# Mutations at the interface between a minibinder and serine acetyltransferase

The surface that the binder covers on serine acetyltransferase from *Rhodopirellula* sp. SM50 comprises the N-terminus, a largely hydrophobic helical face and neighbouring loops bearing arginines and aromatic residues. The 74-residue minibinder meets it chiefly through its second helix and the preceding loop. All structures here are model-generated, and their binding effects are predicted rather than measured.

Target sequence: MSPPLMLYRLGNTLHRLGVPLVPKCITWTNRLLFACMIPSSAVLGRRVTLGYWALGIVIHKDAVLGDDCWIMQNVTIGRKSGEQGVPKLGRNVAVGAGAVILGNIELGDHCVVGANSVVNRSFPACSVIAGVPAKLIRELPAGQTQSHYRER

Starting design: GSKMSAKEKKKNFKKAAKNFNKQFQKAYKDMMAAGFPDEYPEETQDELDDAFDNLGKAMADLIRSAVELKKAAQ

Computed backbone of the complex, before any changes:
């Protein structure tokens, strides 16, 4: 667990328990110390990995990531300009460096997002997606995941 | 409404402070034992997630008890 994630966990618990002000202070501490924007109100599941101490990661305050997600540096998860709603990611979603995930969309469990992709629509579980805009490249076999670090 | 005495509020604050210190020491110990690799085994990730969640709960209790004690002093 990286230090930015540790701060996020502390802030998220305080946020869920209704403690005022301190969760936002923790979010800003994270921004100042580690150059990431991971709001205490965002929902990150258990065993999430934020690559390179979350460097350049920006996550919307209402975003939801399931357990075991792997988010590399410089990933943006946010809303689309002029629209309401934010992305929801399932379990074990891997997001390559620099990818941008926007809008009221869902990525199913075990999806893999290629580096520098722009994802602006939903994809079902086990989809490998890439490009600008992202398109389905292939499907993973049922139960297959792409997690280099977890298999080592 | 239902108010605890100033003595009880002070006792609750001291209890919350003791628990916060306990949870802080546990989280710190677990963090130092695990180090700061890019990845952890799943068991270690779960233990660290739990440790920081427990620290957050203890901090919330401490903050609440301090606010109640301050109100009693006003």
């Amino acid at each position: 667990m990286s230090p930015p994630l540790m701060l996020y966990r502390l802030g998220n618990t305080l946020h869920r328990l209704g403690v005022p002000l301190v969760p936002k202070c923790i979010t800003w501490t994270n921004r100042l110390l580690f150059a990431c924007m991971i709001p205490s109100s965002a929902v990150l599941g258990r065993r999430v990995t934020l690559g390179y101490w979350a460097l350049g990661i920006v996550i919307h305050k209402d975003a939801v990531l399931g357990d075991d997600c792997w988010i590399m540096q410089n990933v943006t998860i946010g809303r689309k300009s002029g629209e309401q709603g934010v992305p929801k990611l399932g379990r074990n979603v891997a997001v390559g460096a620099g990818a941008v995930i926007l809008g009221n969309i869902e990525l199913g469990d075990h999806c893999v997002v290629g580096a520098n992709s722009v994802v602006n629509r939903s994809f079902p579980a086990c989809s490998v997606i890439a490009g600008v805009p992202a398109k389905l490249i292939r499907e993973l076999p049922a139960g297959q995941t792409q997690s280099h670090y977890r298999e080592r | 409404g239902s108010k605890m005495s100033a003595k009880e509020k002070k006792k609750n604050f001291k209890k919350a402070a003791k628990n916060f210190n306990k949870q802080f020491q546990k989280a710190y110990k677990d963090m130092m034992a695990a180090g700061f690799p890019d990845e952890y085994p799943e068991e270690t990730q779960d233990e660290l997630d739990d440790a920081f969640d427990n620290l957050g709960k203890a901090m919330a209790d401490l903050i609440r008890s301090a606010v109640e004690l301050k109100k009693a002093a006003q």

Each variant is built on, and compared with, the best design so far, termed the current lead.

## The hydrophobic face and its edges

With I63K, the binder is predicted to bind the target less tightly. Ile63, on the second helix, grazes target Val19 and Val22, whereas the lysine variant cannot be placed reliably. A charge is probably unwelcome beside these valines, and the starting design remains the lead.

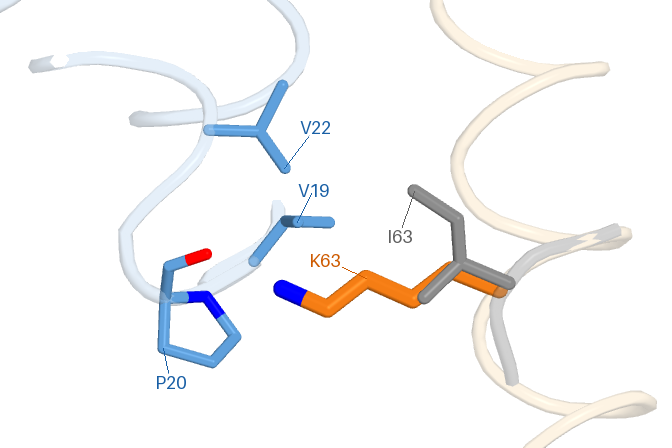
I63K overlaid on the earlier pose near target Val19, Pro20 and Val22, with the old side chain gray, the new one orange and target residues blue. The close-ups each come from a single predicted structure, whose polar contacts are dashed; the description keeps to bonds found in a majority of the models.

In the computational screen, F36A is predicted to weaken binding. Phe36 reaches from the binder's loop to rest against target Pro3 and Met6, and with alanine no dependable pose emerges. A methyl group presumably cannot replace the ring's nonpolar surface, so phenylalanine stays.

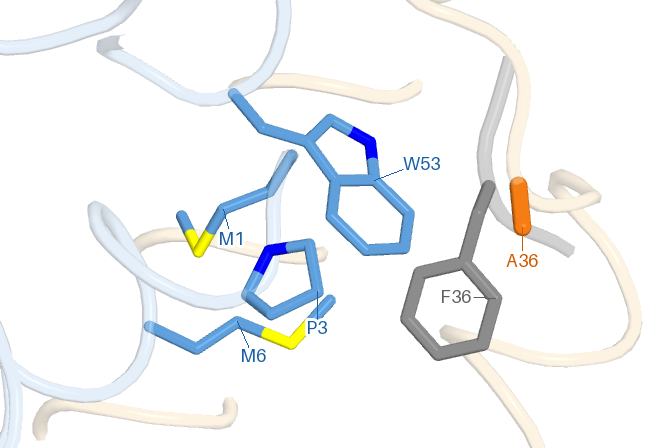
F36A with target Met1, Pro3, Met6 and Trp53.

For R64F, the computed effect on binding is stabilizing. Arg64, late in the second helix, hydrogen-bonds to the backbone of target Leu17; phenylalanine instead lies against target Val19. Covering this nonpolar edge seems worth more than the hydrogen bond, and the variant becomes the current lead.

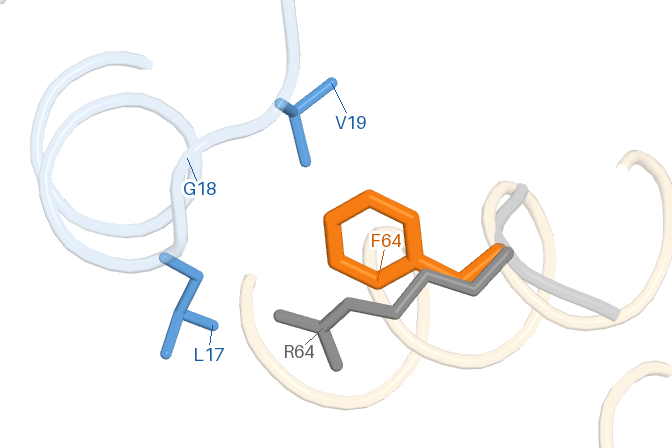
R64F with target Leu17, Gly18 and Val19.

## The second helix, opposite the arginines and N-terminus

When D46Y is introduced, modelled binding drops sharply. Binder Asp46 forms salt bridges with target Arg46 and Arg47, packs against the latter and hydrogen-bonds to the former through its backbone. The tyrosine variant, which is discarded, has no reliable pose, plausibly because a bulky neutral ring cannot pair with either charge.

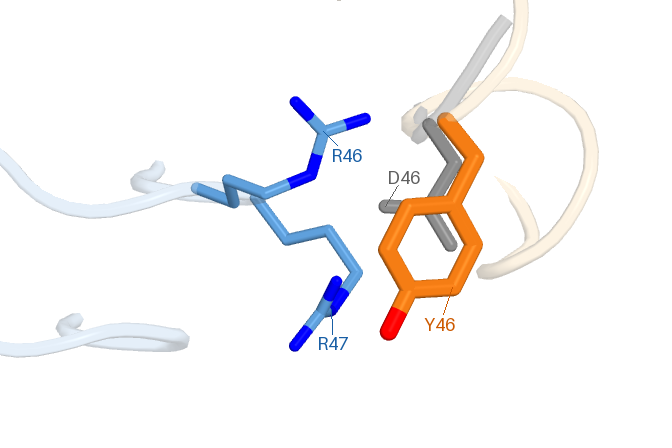
D46Y overlaid on the earlier pose beside target Arg46 and Arg47.

L48I is predicted to impair binding. Both isomers contact target Met1, but binder Glu42 loses its packing and salt bridge with target Arg47. Isoleucine's branch near the backbone may subtly disturb the helix, though the local contacts do not explain the loss. Leucine is retained.

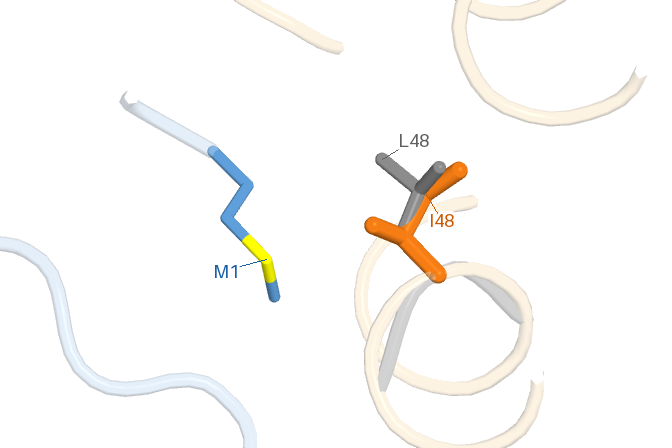
L48I beside target Met1.

With D53E, the modelled binder holds the target more tightly. Binder Asp53 hydrogen-bonds to target Thr13 and pairs with Arg16, while the longer glutamate reaches target Arg46 instead. Binder Glu39 and Asp49 also gain packing against target Trp70 and Arg9, respectively. Extra reach may help an acid placed between arginines, and the mutation is carried forward.

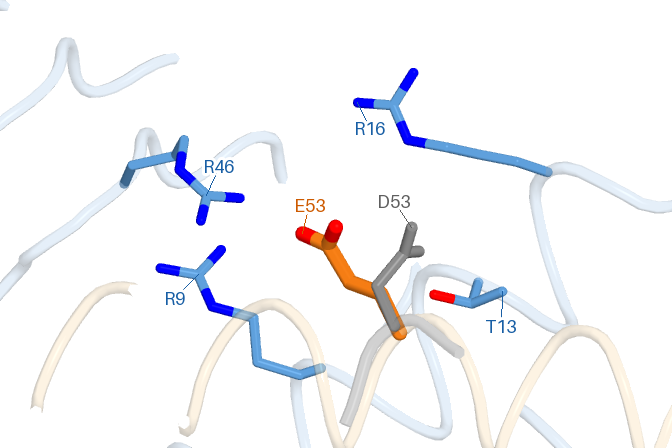
D53E with target Arg9, Thr13, Arg16 and Arg46.

## The loop and the adjoining helix

The screen predicts that F36A/Y40E/D50K/E53T greatly weakens binding. In the current lead, Phe36 contacts target Pro3 and Trp53, Tyr40 packs against target Met1 and hydrogen-bonds to its backbone, and binder Asp50 and Glu53 both pair with target Arg46. The variant cannot be placed confidently and is dropped. Removing two rings and two acids while putting a lysine near an arginine offers several possible causes, of which only F36A has been tested alone.

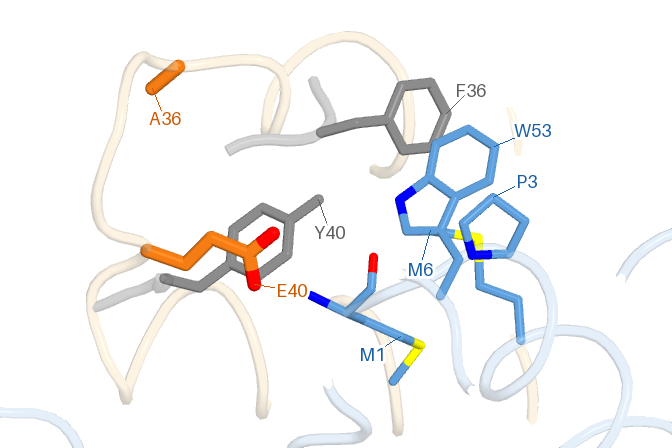
F36A and Y40E overlaid on the earlier pose with target Met1, Pro3, Met6 and Trp53.

The computed verdict on P37G is that it stabilizes binding. Pro37, in the loop, has no persistent target contact, whereas glycine lightly touches target Met1 and Ser2, although binder Asp49 loses its packing against target Arg9. Glycine's flexibility and free backbone NH may let the loop approach the N-terminus. This variant takes over as the lead.

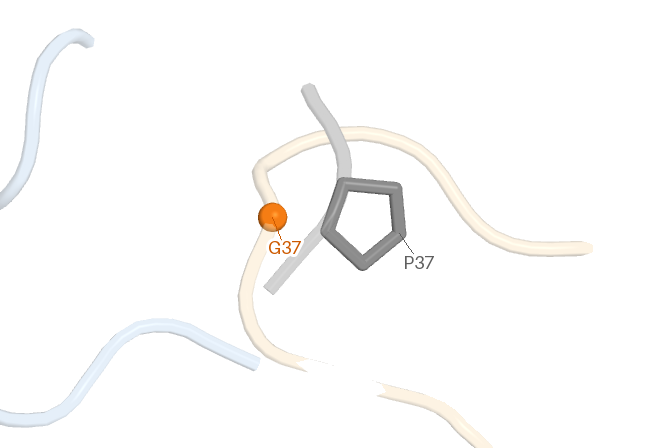
P37G, with no target residue close enough to be drawn.

On introducing E42P, predicted binding rises. Glu42, at the start of the second helix, packs and pairs with target Arg47 but lies near the binder's own Asp68, a like charge. Proline only brushes that arginine, while binder Pro41 gains contact with target Tyr149 and Asp49 regains target Arg9. Relieved repulsion or a stiffer helix start may outweigh the lost salt bridge, and the proline is kept.

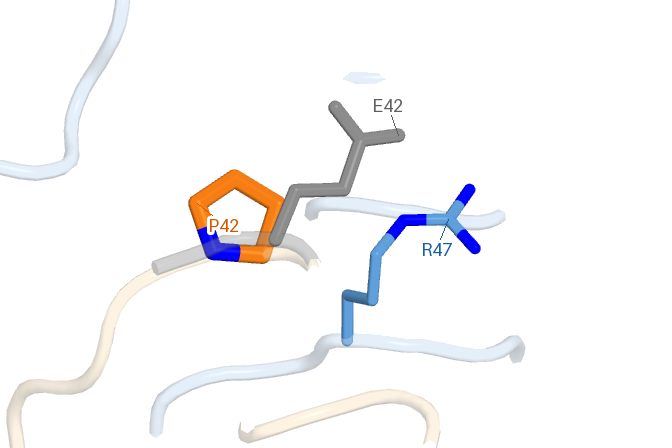
E42P beside target Arg47.

## The centre of the second helix

F52L is predicted to have essentially no effect on binding. Binder Phe52 contacts target Met6, whereas leucine meets Met1, Met6, Arg9 and Leu10. However, binder Met59 loses target Leu10, and Glu53 exchanges target Arg46 for Thr13 and Arg16. Gains and losses may cancel, and the lead is unchanged.

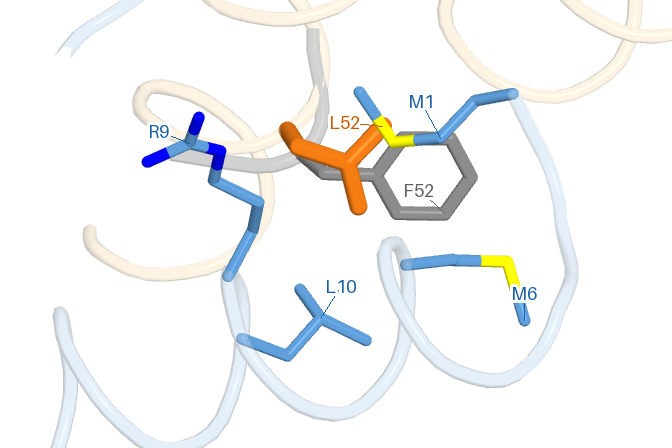
F52L with target Met1, Met6, Arg9 and Leu10.

With D49E, the binder is expected to bind about as tightly as before. Either acid pairs with target Arg9 and hydrogen-bonds to the backbone of target Arg47, but glutamate packs against target Met1 and Arg46 in place of Arg9. Among other shifts, binder Glu53 trades its Arg46 salt bridge for a hydrogen bond to target Thr13. The preserved polar bonds at position 49 probably account for the tie, and the lead stands.

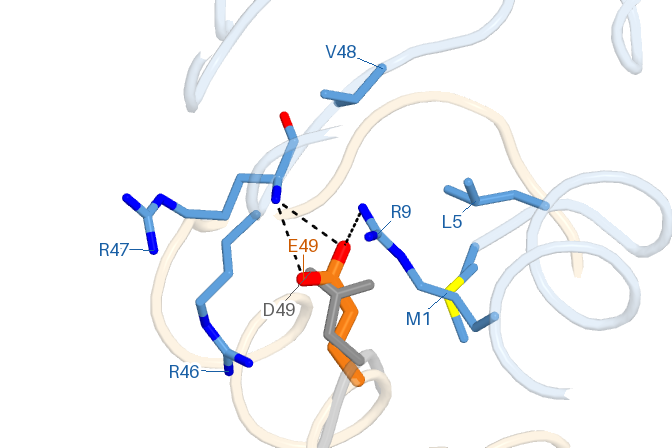
D49E with target Met1, Arg9, Arg46 and Arg47.

## Contacts spanning the loop and helix

In the screen, D38L is predicted to weaken binding. Asp38, in the loop, hydrogen-bonds to the backbone of target Tyr52, while leucine finds no lasting partner. Binder Tyr40 also loses its hydrogen bond to target Met1, although Ile63 gains packing against target Val19. The loop seems to need a hydrogen-bond acceptor here, so aspartate stays.

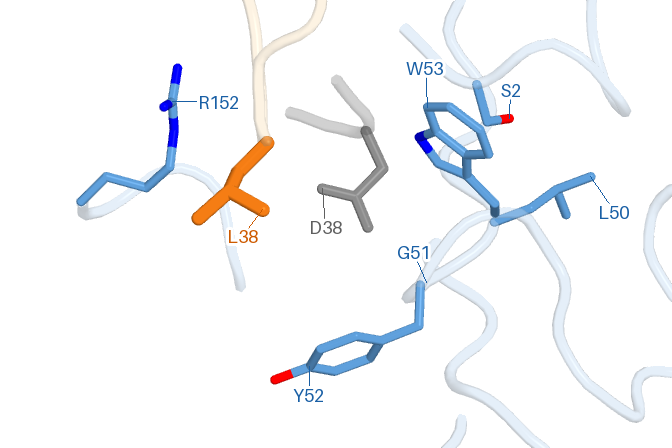
D38L with target Ser2, Gly51, Tyr52 and Trp53.

For P42Y/D49Q/D50W/K57L, the computed effect is strongly destabilizing. In the lead, Pro42 grazes target Arg47, Asp49 and Asp50 pair with target Arg9 and Arg46, respectively, and Lys57 lies against target Leu17. The variant yields no trustworthy pose and is set aside. Losing two acids opposite arginines is a likely contributor, but no single mutation can be blamed.

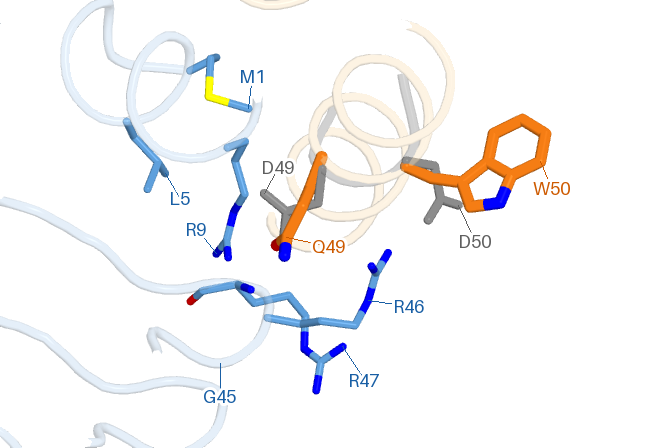
D49Q and D50W overlaid on the earlier pose with target Met1, Arg9, Arg46 and Arg47.

When Y40M is tried, modelled binding holds steady. Tyr40 packs against target Met1 and hydrogen-bonds to its backbone, whereas methionine only skims target Met1 and Tyr149. The tyrosine's hydrogen bond thus seems dispensable, but the lead does not change.

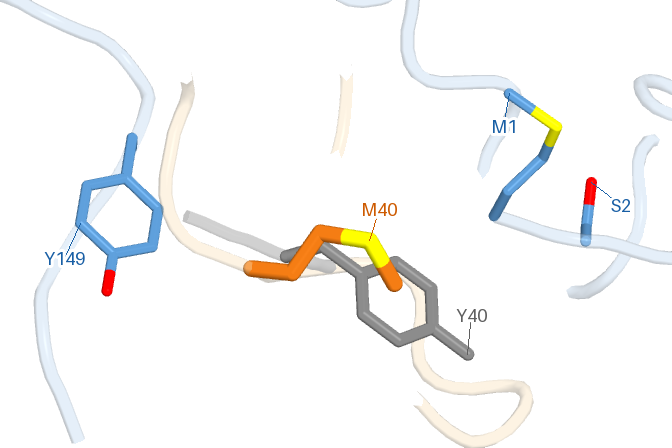
Y40M with target Met1, Ser2 and Tyr149.

E39Y is predicted to leave binding much as it is. Glu39, in the loop, contacts target Trp70 and pairs with Arg152; tyrosine keeps Trp70 and exchanges the salt bridge for packing against target Thr49. Added nonpolar contact may offset the lost charge pair, and glutamate is retained.

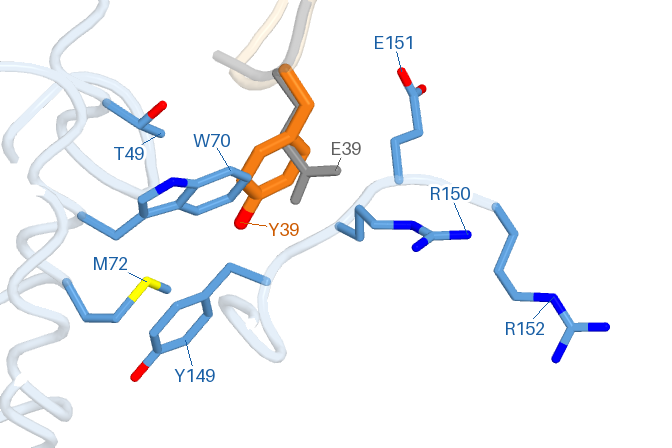
E39Y with target Thr49, Trp70, Tyr149 and Arg152.

With L48R, the binder is predicted to bind far less tightly. Arginine still touches target Met1, as leucine does, but binder Asp38 loses its hydrogen bond to target Tyr52, and Glu39 and Asp49 lose their packing against target Trp70 and Arg9. Together with L48I, this suggests that leucine's particular shape and hydrophobicity help seat the surrounding interface. The variant is discarded.

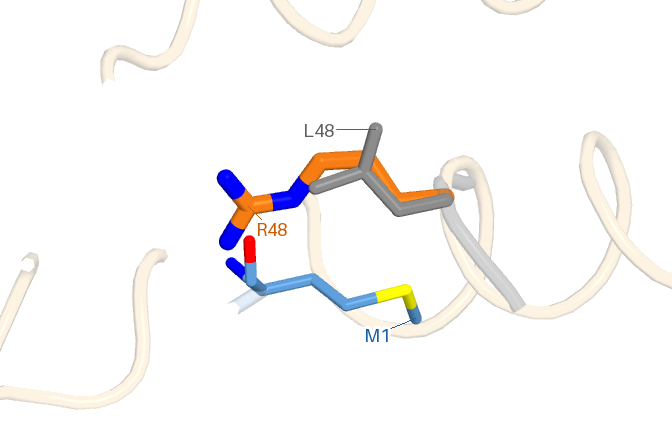
L48R beside target Met1.

The screen predicts that Y40M/E47K/D49E/F52L strengthens binding. Met40 packs against target Met1 and, in place of tyrosine's hydrogen bond, makes one from its backbone to target Tyr149. Binder Glu49 keeps aspartate's polar bonds while contacting target Met1 and Arg46, and Leu52 extends beyond target Met6 to Met1, Arg9 and Leu10. Binder position 47 has no persistent target contact as either residue.

Elsewhere, binder Gln45 gains target Met1 and Asp38 gains target Gly51, while Phe36 swaps packing against target Trp53 for a backbone hydrogen bond. Binder Glu53 loses target Arg46, and Met59 loses target Leu10. Three of these mutations are neutral alone and E47K is untested alone, so the gain could reflect the lysine, cooperation around Met1, or both. All four are carried forward.

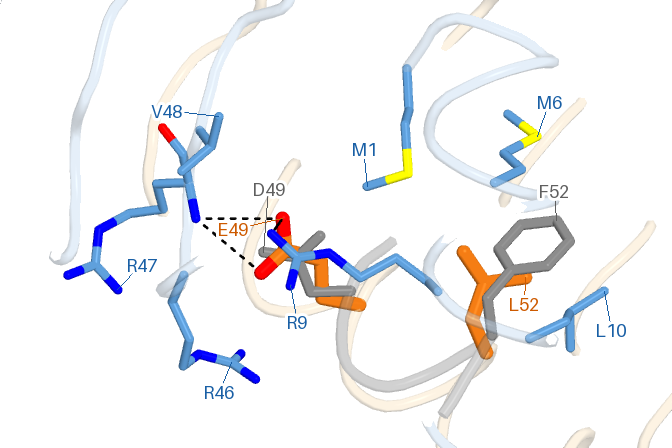
D49E and F52L with target Met1, Met6, Arg9, Leu10, Arg46 and Arg47.

## The helical face and the N-terminal contact

The computed effect of G56A is neutral. Gly56, in the second helix, lightly touches target Leu10, Thr13, Leu14 and Leu17, and alanine packs against the first three. There seems to be room for a methyl group but little benefit from it, so the lead keeps glycine.

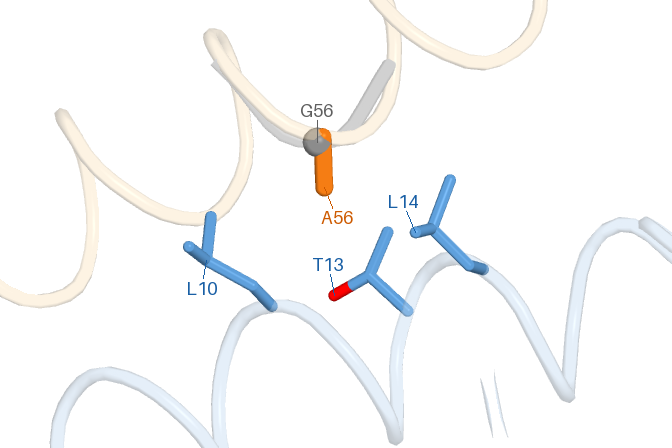
G56A with target Leu10, Thr13 and Leu14.

On introducing M31R/G37M/D38L/F64L, predicted binding falls steeply. In the lead, Met31 of the first helix contacts target Met6, and Phe64 covers target Val19. Gly37 forms backbone-to-backbone hydrogen bonds with target Met1 and Ser2, while Asp38 packs against target Gly51 and Tyr52 and hydrogen-bonds to the backbone of Tyr52 and Trp53. None of the replacements holds a steady contact. The pose shifts, with binder Gly35 losing target Met1 and Phe36 losing target Pro3 and Met6. D38L, unfavourable alone, probably contributes, but the others' shares are unknown, and the variant is dropped.

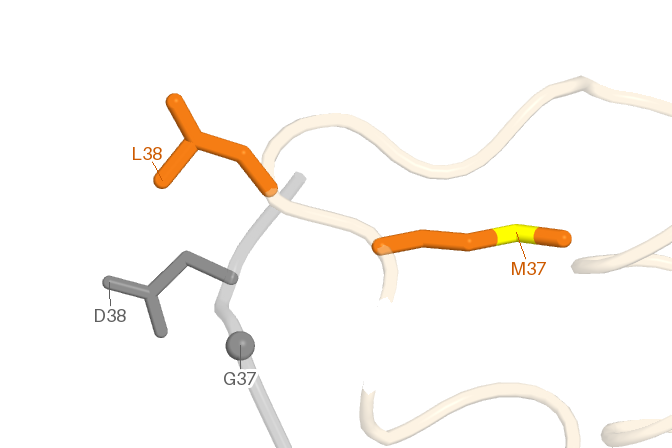
D38L and G37M, with the old binder overlaid on the new pose and no target residue close enough to be drawn.

## The resulting design

The best design carries P37G/Y40M/E42P/E47K/D49E/F52L/D53E/R64F. Its interface is modelled with confidence, and it is predicted to bind far better than the starting design.

Final sequence: GSKMSAKEKKKNFKKAAKNFNKQFQKAYKDMMAAGFGDEMPPETQDKLEDALENLGKAMADLIFSAVELKKAAQ

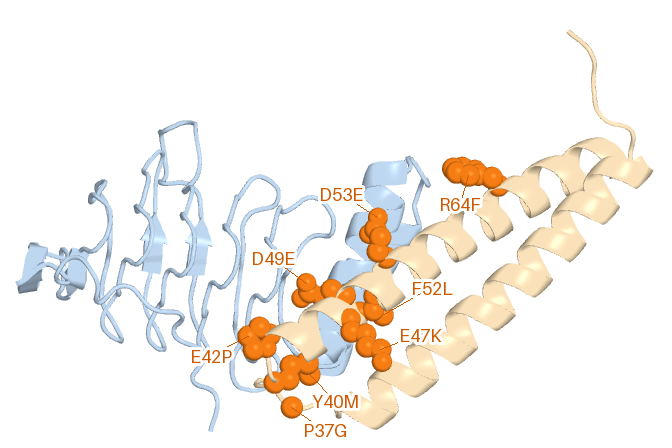
The whole final complex, with the target pale blue, the binder pale orange and side chains that differ from the start shown as orange spheres.

## What the target asks of a binder

Opposite the target's arginines, the predictions favor acids on the second helix: Asp46 for target Arg46 and Arg47, either acid at 49 for Arg9, and glutamate at 53, which in the final model meets Thr13 and Arg16. Binder Asp50 also pairs with target Arg46, though it is never tested alone. At the helix start, proline is preferred to glutamate at 42.

Against the nonpolar surface, they favor binder Phe36 on target Pro3 and Met6, Leu48 on Met1, and Ile63 and Phe64 on Val19. In the loop, flexible Gly37 and hydrogen-bonding Asp38 suit the target's exposed backbone. Binder positions 39, 40, 52 and 56 tolerate the alternatives tested singly, and Met40, Lys47, Glu49 and Leu52 are favored as a set.

The predictions argue against a positive charge at binder position 48 or 63, isoleucine at 48, shrinking Phe36 to alanine, and replacing Asp38 or Asp46 with a large neutral residue.